# Mutating a minibinder against an ester cyclase

The target is an ester cyclase from the Terrabacteria group.

Target sequence: MSVEENKAILRHKHVEELFNKGNLAVADEIISPDYVYHRAAGEVKGPEGVKQMVTTLRTAFPDVHFTIEDIVAEGENVAVRYTWTGIHRGEYMGIAPTGKQINMPMAGFYRFVGGKEVEVVTYSDMLNFFQQLGVSPPGQ

Starting binder sequence: GNAEYRAALNEVEEMMRTGESSPEDAFAKAMRLYRRLKAAKEKGEDDAESAEMLRIIEENLSELYRKML

A model of the two together, with the target as the first chain:
Amino acid sequence: MSVEENKAILRHKHVEELFNKGNLAVADEIISPDYVYHRAAGEVKGPEGVKQMVTTLRTAFPDVHFTIEDIVAEGENVAVRYTWTGIHRGEYMGIAPTGKQINMPMAGFYRFVGGKEVEVVTYSDMLNFFQQLGVSPPGQ
Amino acid sequence: GNAEYRAALNEVEEMMRTGESSPEDAFAKAMRLYRRLKAAKEKGEDDAESAEMLRIIEENLSELYRKML
């Protein structure tokens, strides 16, 4: 698969259809059975792990929306800078709905094999996330 | 009451001990228990046992929070 094809999968299938529209069936199309998403909150594995993650997010933030700010690709890899927004309307990470609007910048590195995502690492500022919700870390 | 709080605390600590649950899932359960213990304290409905559990869950949340940074 070309770098342009991998970028298109990420933009149109991953971000637009899967996350922004909640089309969970797309995960079976674009996520490898061997997929691992490395994040500080714990690993997400395979298409079913991705579907659960999307469902959890959209339940807590029904109006969640991801915007791609920058996208670049080389070889098997796509790097993305994006922002997600939403109003906190359902429980998330054990935090009762706050009604607060969040705006979360993120960066992600996606590796593709045969037009499927096989590995992802993302970075975001979890302290900033808690601060936007008005939640202090315990022991602070 | 305290029996229910203790059961939830034991579950959180088992999740942390085994590592079979993600840090996010353990954090969510810990945060729910923390909220209940804090509410009881704020209403003056706490006792020595629930106060001790509150201290423990605060330590557990701090550890889980560090893992998510």
């Amino acid at each position: 698969m070309s770098v342009e094809e991998n970028k298109a999968i990420l933009r149109h299938k991953h971000v637009e259809e899967l996350f922004n529209k909640g089309n969970l069936a797309v995960a079976d199309e674009i996520i490898s059975p061997d997929y691992v998403y490395h994040r500080a909150a714990g690993e997400v594995k395979g298409p079913e792990g991705v579907k659960q993650m999307v469902t959890t997010l959209r339940t807590a933030f029904p109006d969640v929306h991801f915007t791609i700010e920058d996208i670049v690709a080389e070889g098997e890899n796509v790097a993305v800078r994006y922002t997600w927004t939403g109003i906190h309307r359902g429980e998330y990470m054990g935090i009762a709905p706050t009604g607060k609007q969040i705006n979360m910048p993120m960066a992600g590195f996606y590796r593709f094999v045969g037009g499927k995502e096989v590995e992802v690492v993302t970075y975001s500022d979890m302290l900033n996330f808690f601060q936007q919700l008005g939640v202090s870390p315990p022991g602070q | 009451g305290n029996a229910e709080y203790r059961a939830a605390l034991n579950e959180v600590e088992e999740m942390m001990r085994t590592g079979e649950s993600s840090p996010e899932d353990a954090f969510a359960k810990a945060m729910r228990l923390y909220r209940r213990l804090k509410a009881a304290k704020e209403k003056g409905e706490d006792d020595a046992e629930s106060a001790e559990m509150l201290r423990i869950i605060e330590e557990n949340l701090s550890e889980l929070y560090r893992k998510m940074l």

All structures and binding effects here are computed rather than measured, and they may be mistaken.

## 1. Ser21 to Thr and Pro23 to Leu

In the starting binder, our first template, Ser21 sits in a loop with no lasting target contact, while Pro23, in helix 2, rests against the target's Ala41. Where should a mutant with Thr21 and Leu23 rank in predicted binding?

Above the template, which it replaces. Thr21 stays off the target, but Leu23 touches Ala41 and adds a backbone hydrogen bond to it. Proline lacks an amide hydrogen, so removing it plausibly allows this bond, although neither mutation is tested alone.

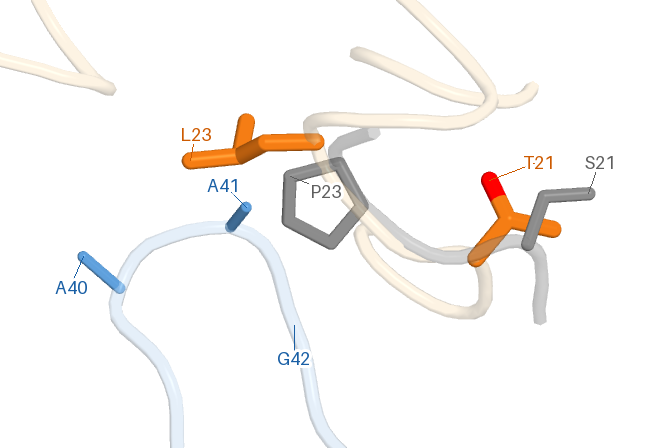
Pro23 to Leu and Ser21 to Thr beside the target's Ala40, Ala41 and Gly42, with old side chains in gray, new ones in orange and target residues in blue. Only one of the repeated predictions is pictured each time, with dashes for its possible hydrogen bonds; the text follows the consensus of the predictions, so the two can differ.

## 2. Ser22 to Pro and Phe27 to Tyr

The binder's loop residue Ser22 only grazes the target's Ala41 and Gly42, and Phe27 in helix 2 lies against the target's Met93 and Phe130. Do Pro22 and Tyr27 undermine what the template does well?

No, they are predicted to build on it, and both are kept. Pro22 settles against Gly42, and Tyr27 adds the target's Ile95 to the ring's contacts, though Leu23 no longer nestles against Ala41. A stiffer loop, a better-seated ring or both could account for the gain.

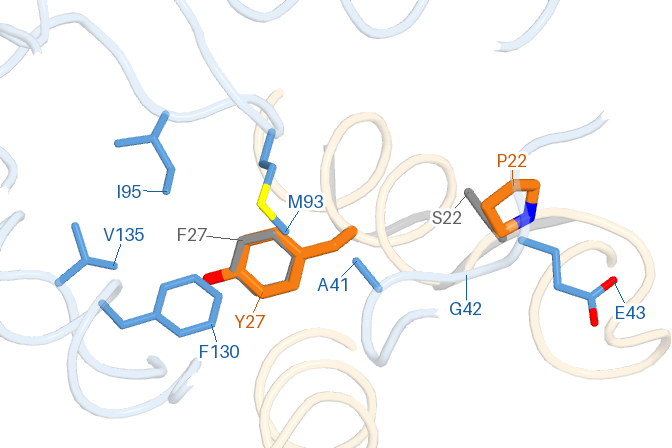
Phe27 to Tyr and Ser22 to Pro, with target residues including Gly42, Met93, Ile95 and Phe130.

## 3. Glu58 to Gln

Glu58, in the binder's helix 3, leans on the target's Pro138. Does glutamine here improve recognition of the target?

No, predicted recognition worsens, so Glu58 stays. Gln58 only brushes Pro138. The side chains are similar in size and proline offers no charge to pair with, so the contacts do not really explain why glutamate does better.

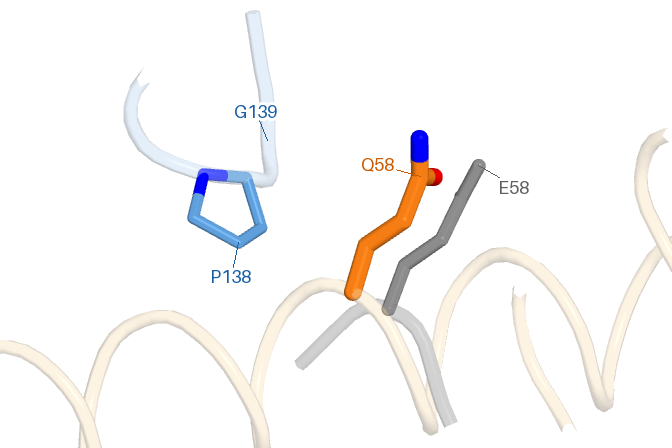
Glu58 to Gln near the target's Pro138 and Gly139.

## 4. Leu61 to Gln and Ser62 to Asn

Further along helix 3, Leu61 also contacts the target's Pro138, while Ser62 skims Pro137, Pro138 and Gln140. Do Gln61 and Asn62 disrupt association with the target?

Yes, modelled association is badly disrupted, and the template stands. The mutant has no reliable placement on the target. A polar amide is probably a poor substitute for leucine beside a proline ring, but Asn62 may share the blame.

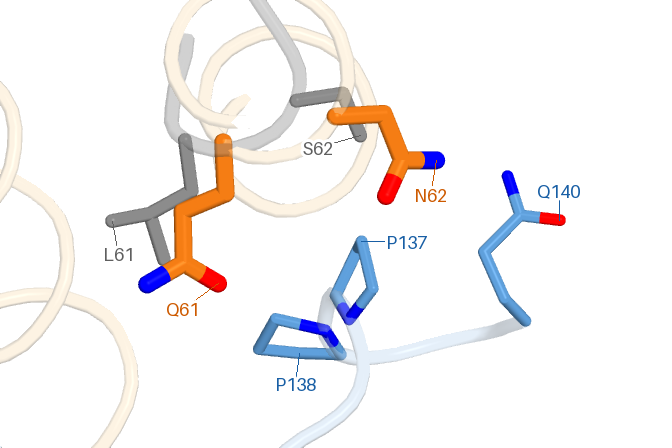
Leu61 to Gln and Ser62 to Asn, with the target's Pro137, Pro138 and Gln140.

## 5. Arg35 to Gln

The binder's Arg35, in helix 2, forms a salt bridge with the target's Glu91, hydrogen bonds to the backbone of Gly94 and lies against Ala96. Is the Gln35 mutant better, worse or a tie?

Worse, by prediction, so Arg35 remains. Glutamine preserves the bond to Gly94 but gives up the salt bridge and Ala96, and the binder's Tyr27 and Met31 lose touch with the target's Ile95. Hydrogen bonding alone seems unable to replace arginine's charge and reach.

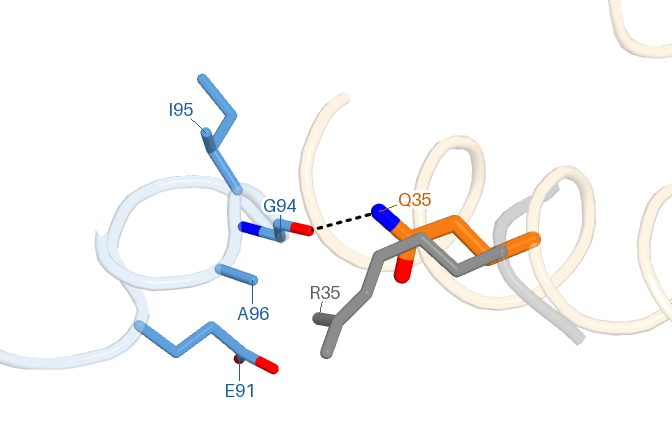
Arg35 to Gln beside the target's Glu91, Gly94, Ile95 and Ala96.

## 6. Glu24 to Asp

Near the start of helix 2, Glu24 makes a salt bridge with the target's Arg39, shares a backbone hydrogen bond with Ala41, and touches Ala41 and Met93. Is aspartate tolerated without loss of affinity?

Yes, predicted affinity even improves, and this mutant becomes the template. Asp24 keeps all those interactions, and the binder's Leu23 rests against Ala41 again. The shorter acid may let the helix sit more snugly while still reaching Arg39.

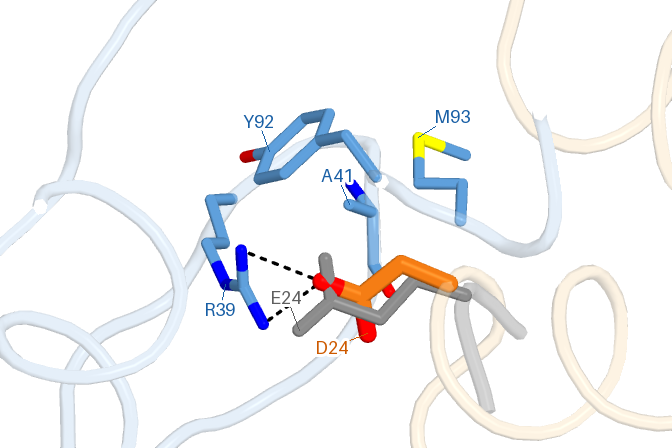
Glu24 to Asp among the target's Arg39, Ala41, Tyr92 and Met93.

## 7. Met31 to Asn and Arg32 to Lys

In helix 2, Met31 covers the target's Gly94 and Ile95, and Arg32 lies along the target's Glu91 in a salt bridge. How should a mutant with Asn31 and Lys32 rank?

Below the template in predicted binding, so it is set aside. Asn31 still touches Gly94 and hydrogen bonds to the backbone of the target's Met93, but loses Ile95. Lys32 keeps the salt bridge without the close side-chain fit. Elsewhere, the binder's Leu69 gains the target's Phe130, while Ser62 loses a hydrogen bond to the target's Gln140. Poorer packing may outweigh the new contacts, and either mutation could be responsible.

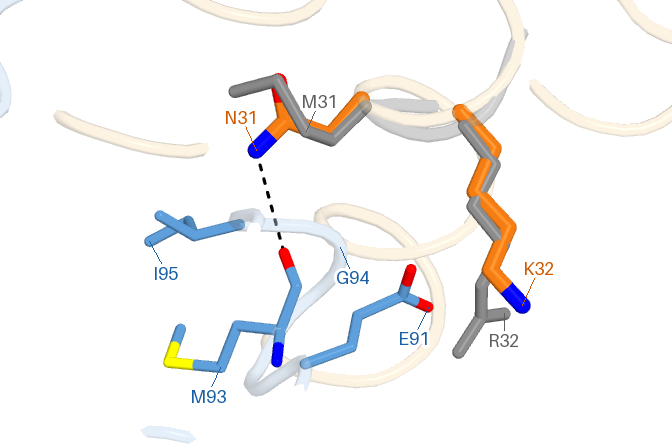
Met31 to Asn and Arg32 to Lys, with the target's Glu91, Met93, Gly94 and Ile95.

## 8. Leu61 to Glu

The template's Leu61 sits against the target's Pro138. Does glutamate in its place undermine the design?

Yes, severely: predicted binding falls, no dependable arrangement of the complex emerges, and Leu61 is retained. Together with the Gln61 mutant, this suggests that the position needs a nonpolar side chain, whether to meet Pro138 or to support the binder's own helices.

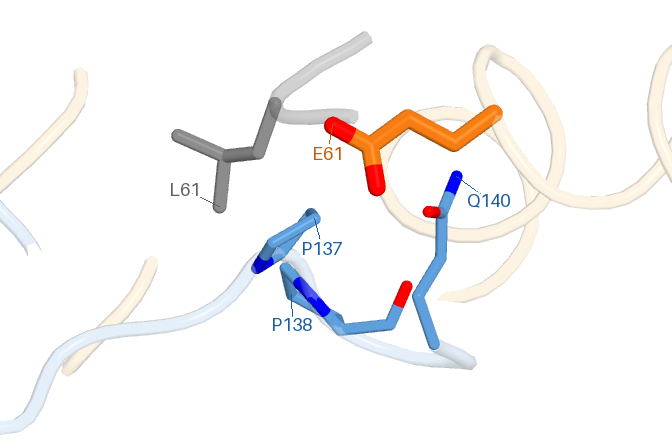
Leu61 to Glu, laid onto the template's pose near the target's Pro137, Pro138 and Gln140.

## 9. Asp24 to Asn and Tyr27 to Phe

The binder's Asp24 pairs with the target's Arg39 and contacts Ala41 and Met93, while Tyr27 lies against Met93 and Phe130. Do Asn24 and a return to Phe27 improve recognition?

No, computed recognition is far worse, and neither is kept. Asn24 holds on to Ala41 and Met93 but loses the salt bridge, and the binder's Ser62 loses its bond to the target's Gln140. Phe27 still contacts Met93 and Phe130 and also reaches Ile95. That makes the missing charge the likelier cause, though the ring's lost hydroxyl could matter too.

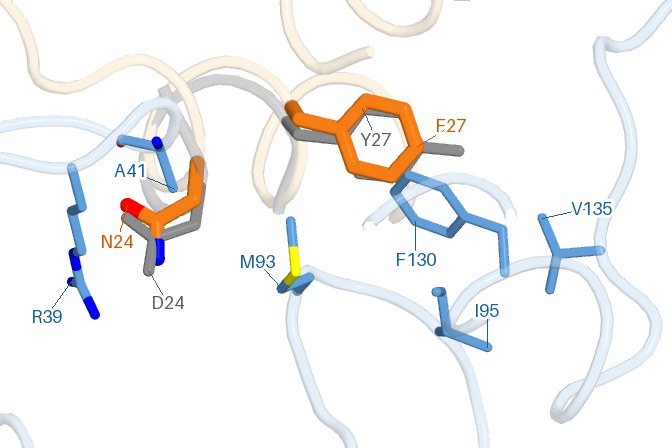
Asp24 to Asn and Tyr27 to Phe, with target residues including Arg39, Ala41, Met93 and Phe130.

## 10. Arg32 to Asn and Ser62 to Asp

The binder's Arg32 forms a salt bridge with the target's Glu91, and Ser62 hydrogen bonds to the target's Gln140. Do Asn32 and Asp62 disrupt association?

Yes, predicted association suffers heavily, and the template is unchanged. The mutant cannot be positioned with any certainty. Asparagine is short and neutral, so it cannot replace the salt bridge, and a new charge at position 62 may be a separate problem.

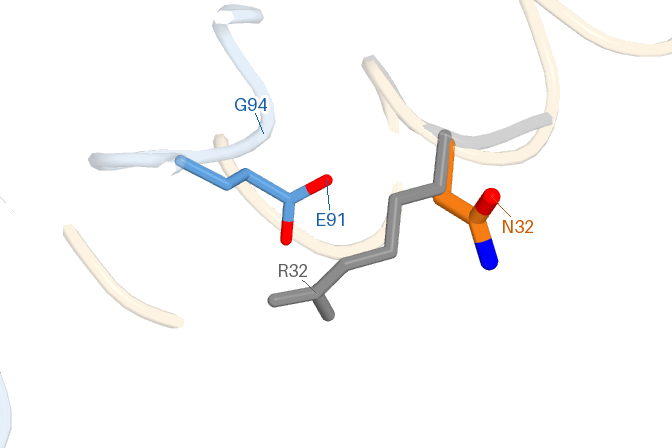
Arg32 to Asn, laid onto the template's pose beside the target's Glu91 and Gly94.

## 11. Ala8 to Val and Tyr65 to Met

Ala8, in the binder's helix 1, has no regular contact with the target. Tyr65, in helix 3, touches the target's Phe130, Ser136 and Pro137. Do Val8 and Met65 come out better, worse or tied?

Better, by prediction, and both join the template. Val8 stays off the interface, while Met65 keeps tyrosine's partners and adds Pro138. The binder's Ser62 now meets that proline too, as its Tyr34, Glu58 and Leu61 lose contact with it. Flexible methionine may follow this target loop more closely than a rigid ring, though Val8 could help indirectly.

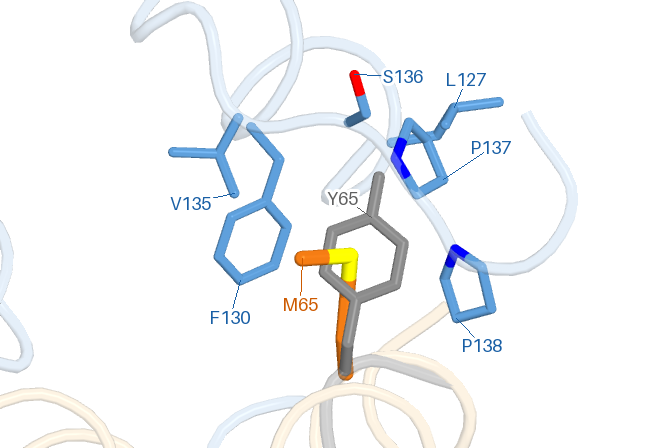
Tyr65 to Met, with target residues including Phe130, Ser136, Pro137 and Pro138.

## 12. Met31 to Leu

The binder's Met31 lies across the target's Gly94 and Ile95. Is leucine tolerated without loss of affinity?

No, predicted affinity drops sharply, with no trustworthy binding position, so Met31 stays. Being hydrophobic is apparently not enough here. Leucine, like the asparagine tried earlier, is shorter and branched, and may be unable to drape over the target's loop as methionine does.

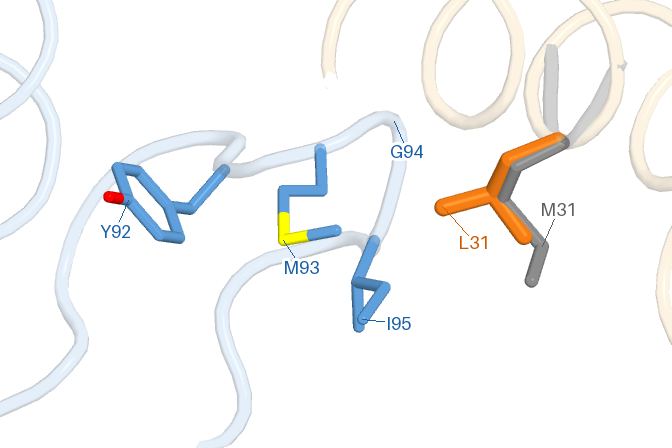
Met31 to Leu, laid onto the template's pose beside the target's Tyr92, Met93, Gly94 and Ile95.

## 13. Arg35 to Leu

The template's Arg35 engages the target's Glu91, Gly94 and Ala96. Where should a Leu35 mutant rank?

Far below the template in modelled binding, and it is dropped. The binder docks differently, with Leu35 against the target's Val72, Ala73, Glu74, Asn77 and Ala79. Leucine can supply neither the salt bridge nor the side-chain hydrogen bond, so the move probably reflects a lost anchor.

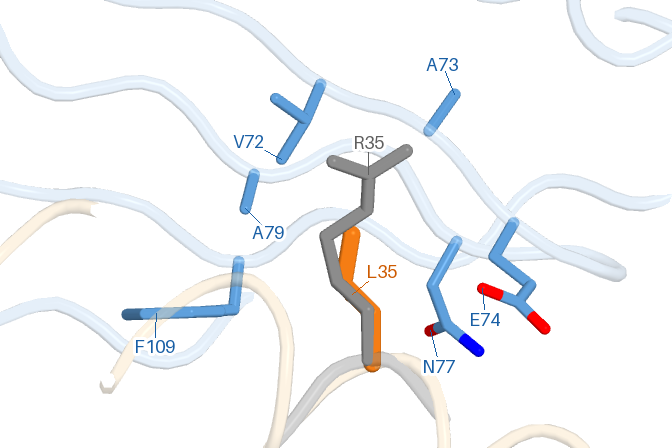
Arg35 to Leu, with the old binder laid onto the new pose near target residues including Val72, Ala73, Glu74, Asn77 and Ala79.

## 14. Arg35 to Trp

Tryptophan now takes the place of the same arginine, the partner of the target's Glu91, Gly94 and Ala96. Does it undermine the template?

Yes, predicted binding is much poorer, and Arg35 is kept. The binder again shifts, this time putting Trp35 against the target's Pro105, Ser124 and Asp125. Glutamine, leucine and tryptophan all lack a positive charge, which points to the pairing with Glu91 as something that bulk cannot replace.

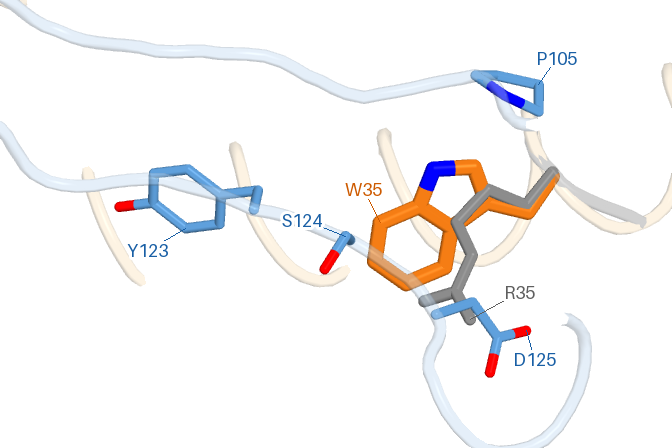
Arg35 to Trp, with the old binder laid onto the new pose near the target's Pro105, Tyr123, Ser124 and Asp125.

## 15. Arg32 to Trp and Ser62 to Ala

The binder's Arg32 pairs with the target's Glu91, and Ser62 now rests on the target's Pro138. Do Trp32 and Ala62 improve recognition?

No, predicted recognition worsens greatly, leaving no convincing complex, and both are discarded. As with Asn32, a salt bridge to Glu91 becomes impossible, which is a plausible cause. Both of those mutants also change Ser62, however, so the two positions cannot be judged separately.

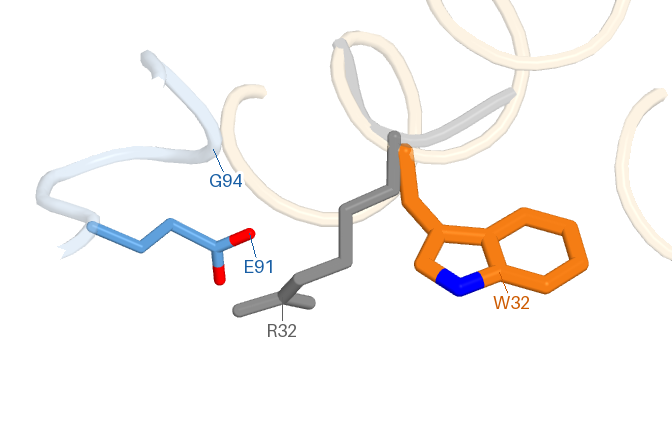
Arg32 to Trp, laid onto the template's pose beside the target's Glu91 and Gly94.

## 16. Asp24 to Glu and Ala28 to Ser

The binder's Asp24 engages the target's Arg39, Ala41 and Met93, and Ala28, a helical turn away, also touches Met93. Do Glu24 and Ser28 disrupt association?

Yes, modelled association is strongly disrupted, with no well-defined fit, and the template holds. Glu24 was less favorable before but still allowed docking. Suspicion therefore falls on Ser28, which would put a hydroxyl against nonpolar Met93, or on the combination.

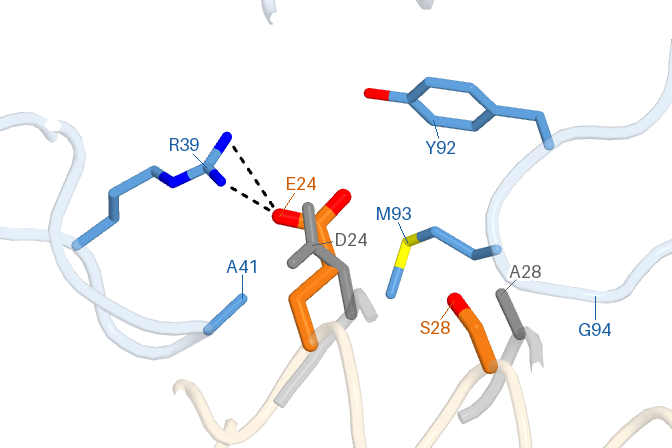
Asp24 to Glu and Ala28 to Ser, with target residues including Arg39, Ala41 and Met93.

## 17. Pro22 to Asp and Met65 to Ile

The binder's Pro22 sits against the target's Gly42, and Met65 spans the target's Phe130, Ser136, Pro137 and Pro138. Is a mutant with Asp22 and Ile65 better, worse or a tie?

Much worse, by prediction, and it is not carried forward. Its position on the target is unresolved. Aspartate may loosen the binder's loop, while isoleucine branches near the backbone and lacks the reach of methionine or tyrosine. Either could explain the loss.

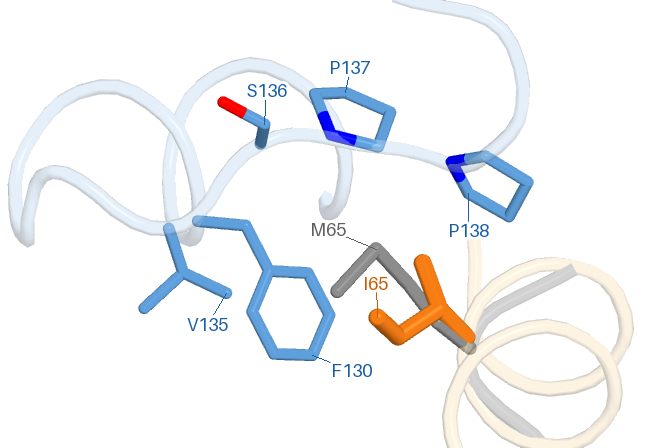
Met65 to Ile, laid onto the template's pose near the target's Phe130, Val135, Ser136, Pro137 and Pro138.

## What this target wants from a binder

The best design is mutant 11, which is predicted to bind far better than the starting binder, with a confidently modelled interface. It carries Ala8 to Val, Ser21 to Thr, Ser22 to Pro, Pro23 to Leu, Glu24 to Asp, Phe27 to Tyr and Tyr65 to Met.

Final binder sequence: GNAEYRAVLNEVEEMMRTGETPLDDAYAKAMRLYRRLKAAKEKGEDDAESAEMLRIIEENLSELMRKML

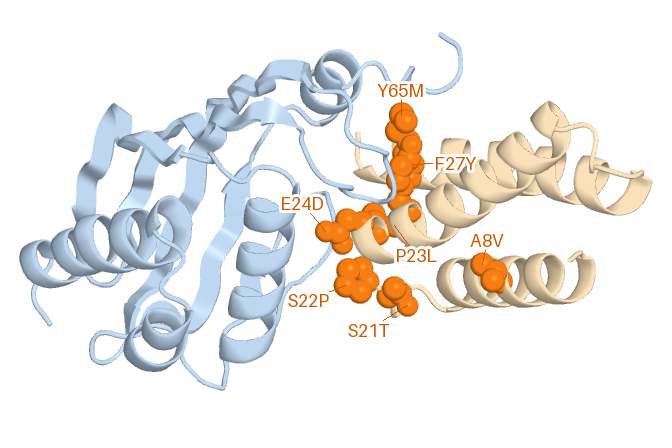
The final complex, with the target in pale blue, the binder in pale orange and side chains that differ from the start as orange spheres.

The predictions favor a helix 2 with charged anchors on either side of a nonpolar middle. At one end, the binder's Asp24 pairs with the target's Arg39, while Pro22 and Leu23 fit against its Gly42 and Ala41. At the other, the binder's Arg32 and Arg35 meet the target's Glu91, with the clearest evidence for Arg35. Between them, aromatic Tyr27, small Ala28 and unbranched Met31 cover the target's Met93, Gly94, Ile95 and Phe130.

On helix 3, the predictions favor flexible Met65 and small Ser62 against the target's loop around Pro138, along with Glu58 and a nonpolar Leu61, although these last two no longer touch it. The binder's Arg66, Met68 and Leu69 complete the modelled interface, reaching the target's Pro138, its Ala41, Met93 and Phe130, and its Met126 and Leu127, respectively, but they were never varied.

Single mutations argue against neutralizing the binder's Arg35 or Glu58, putting leucine at 31 or placing an acid at 61. Paired mutations suggest, less firmly, avoiding a neutral residue at 24 or 32, a polar one at 28, and isoleucine at 65.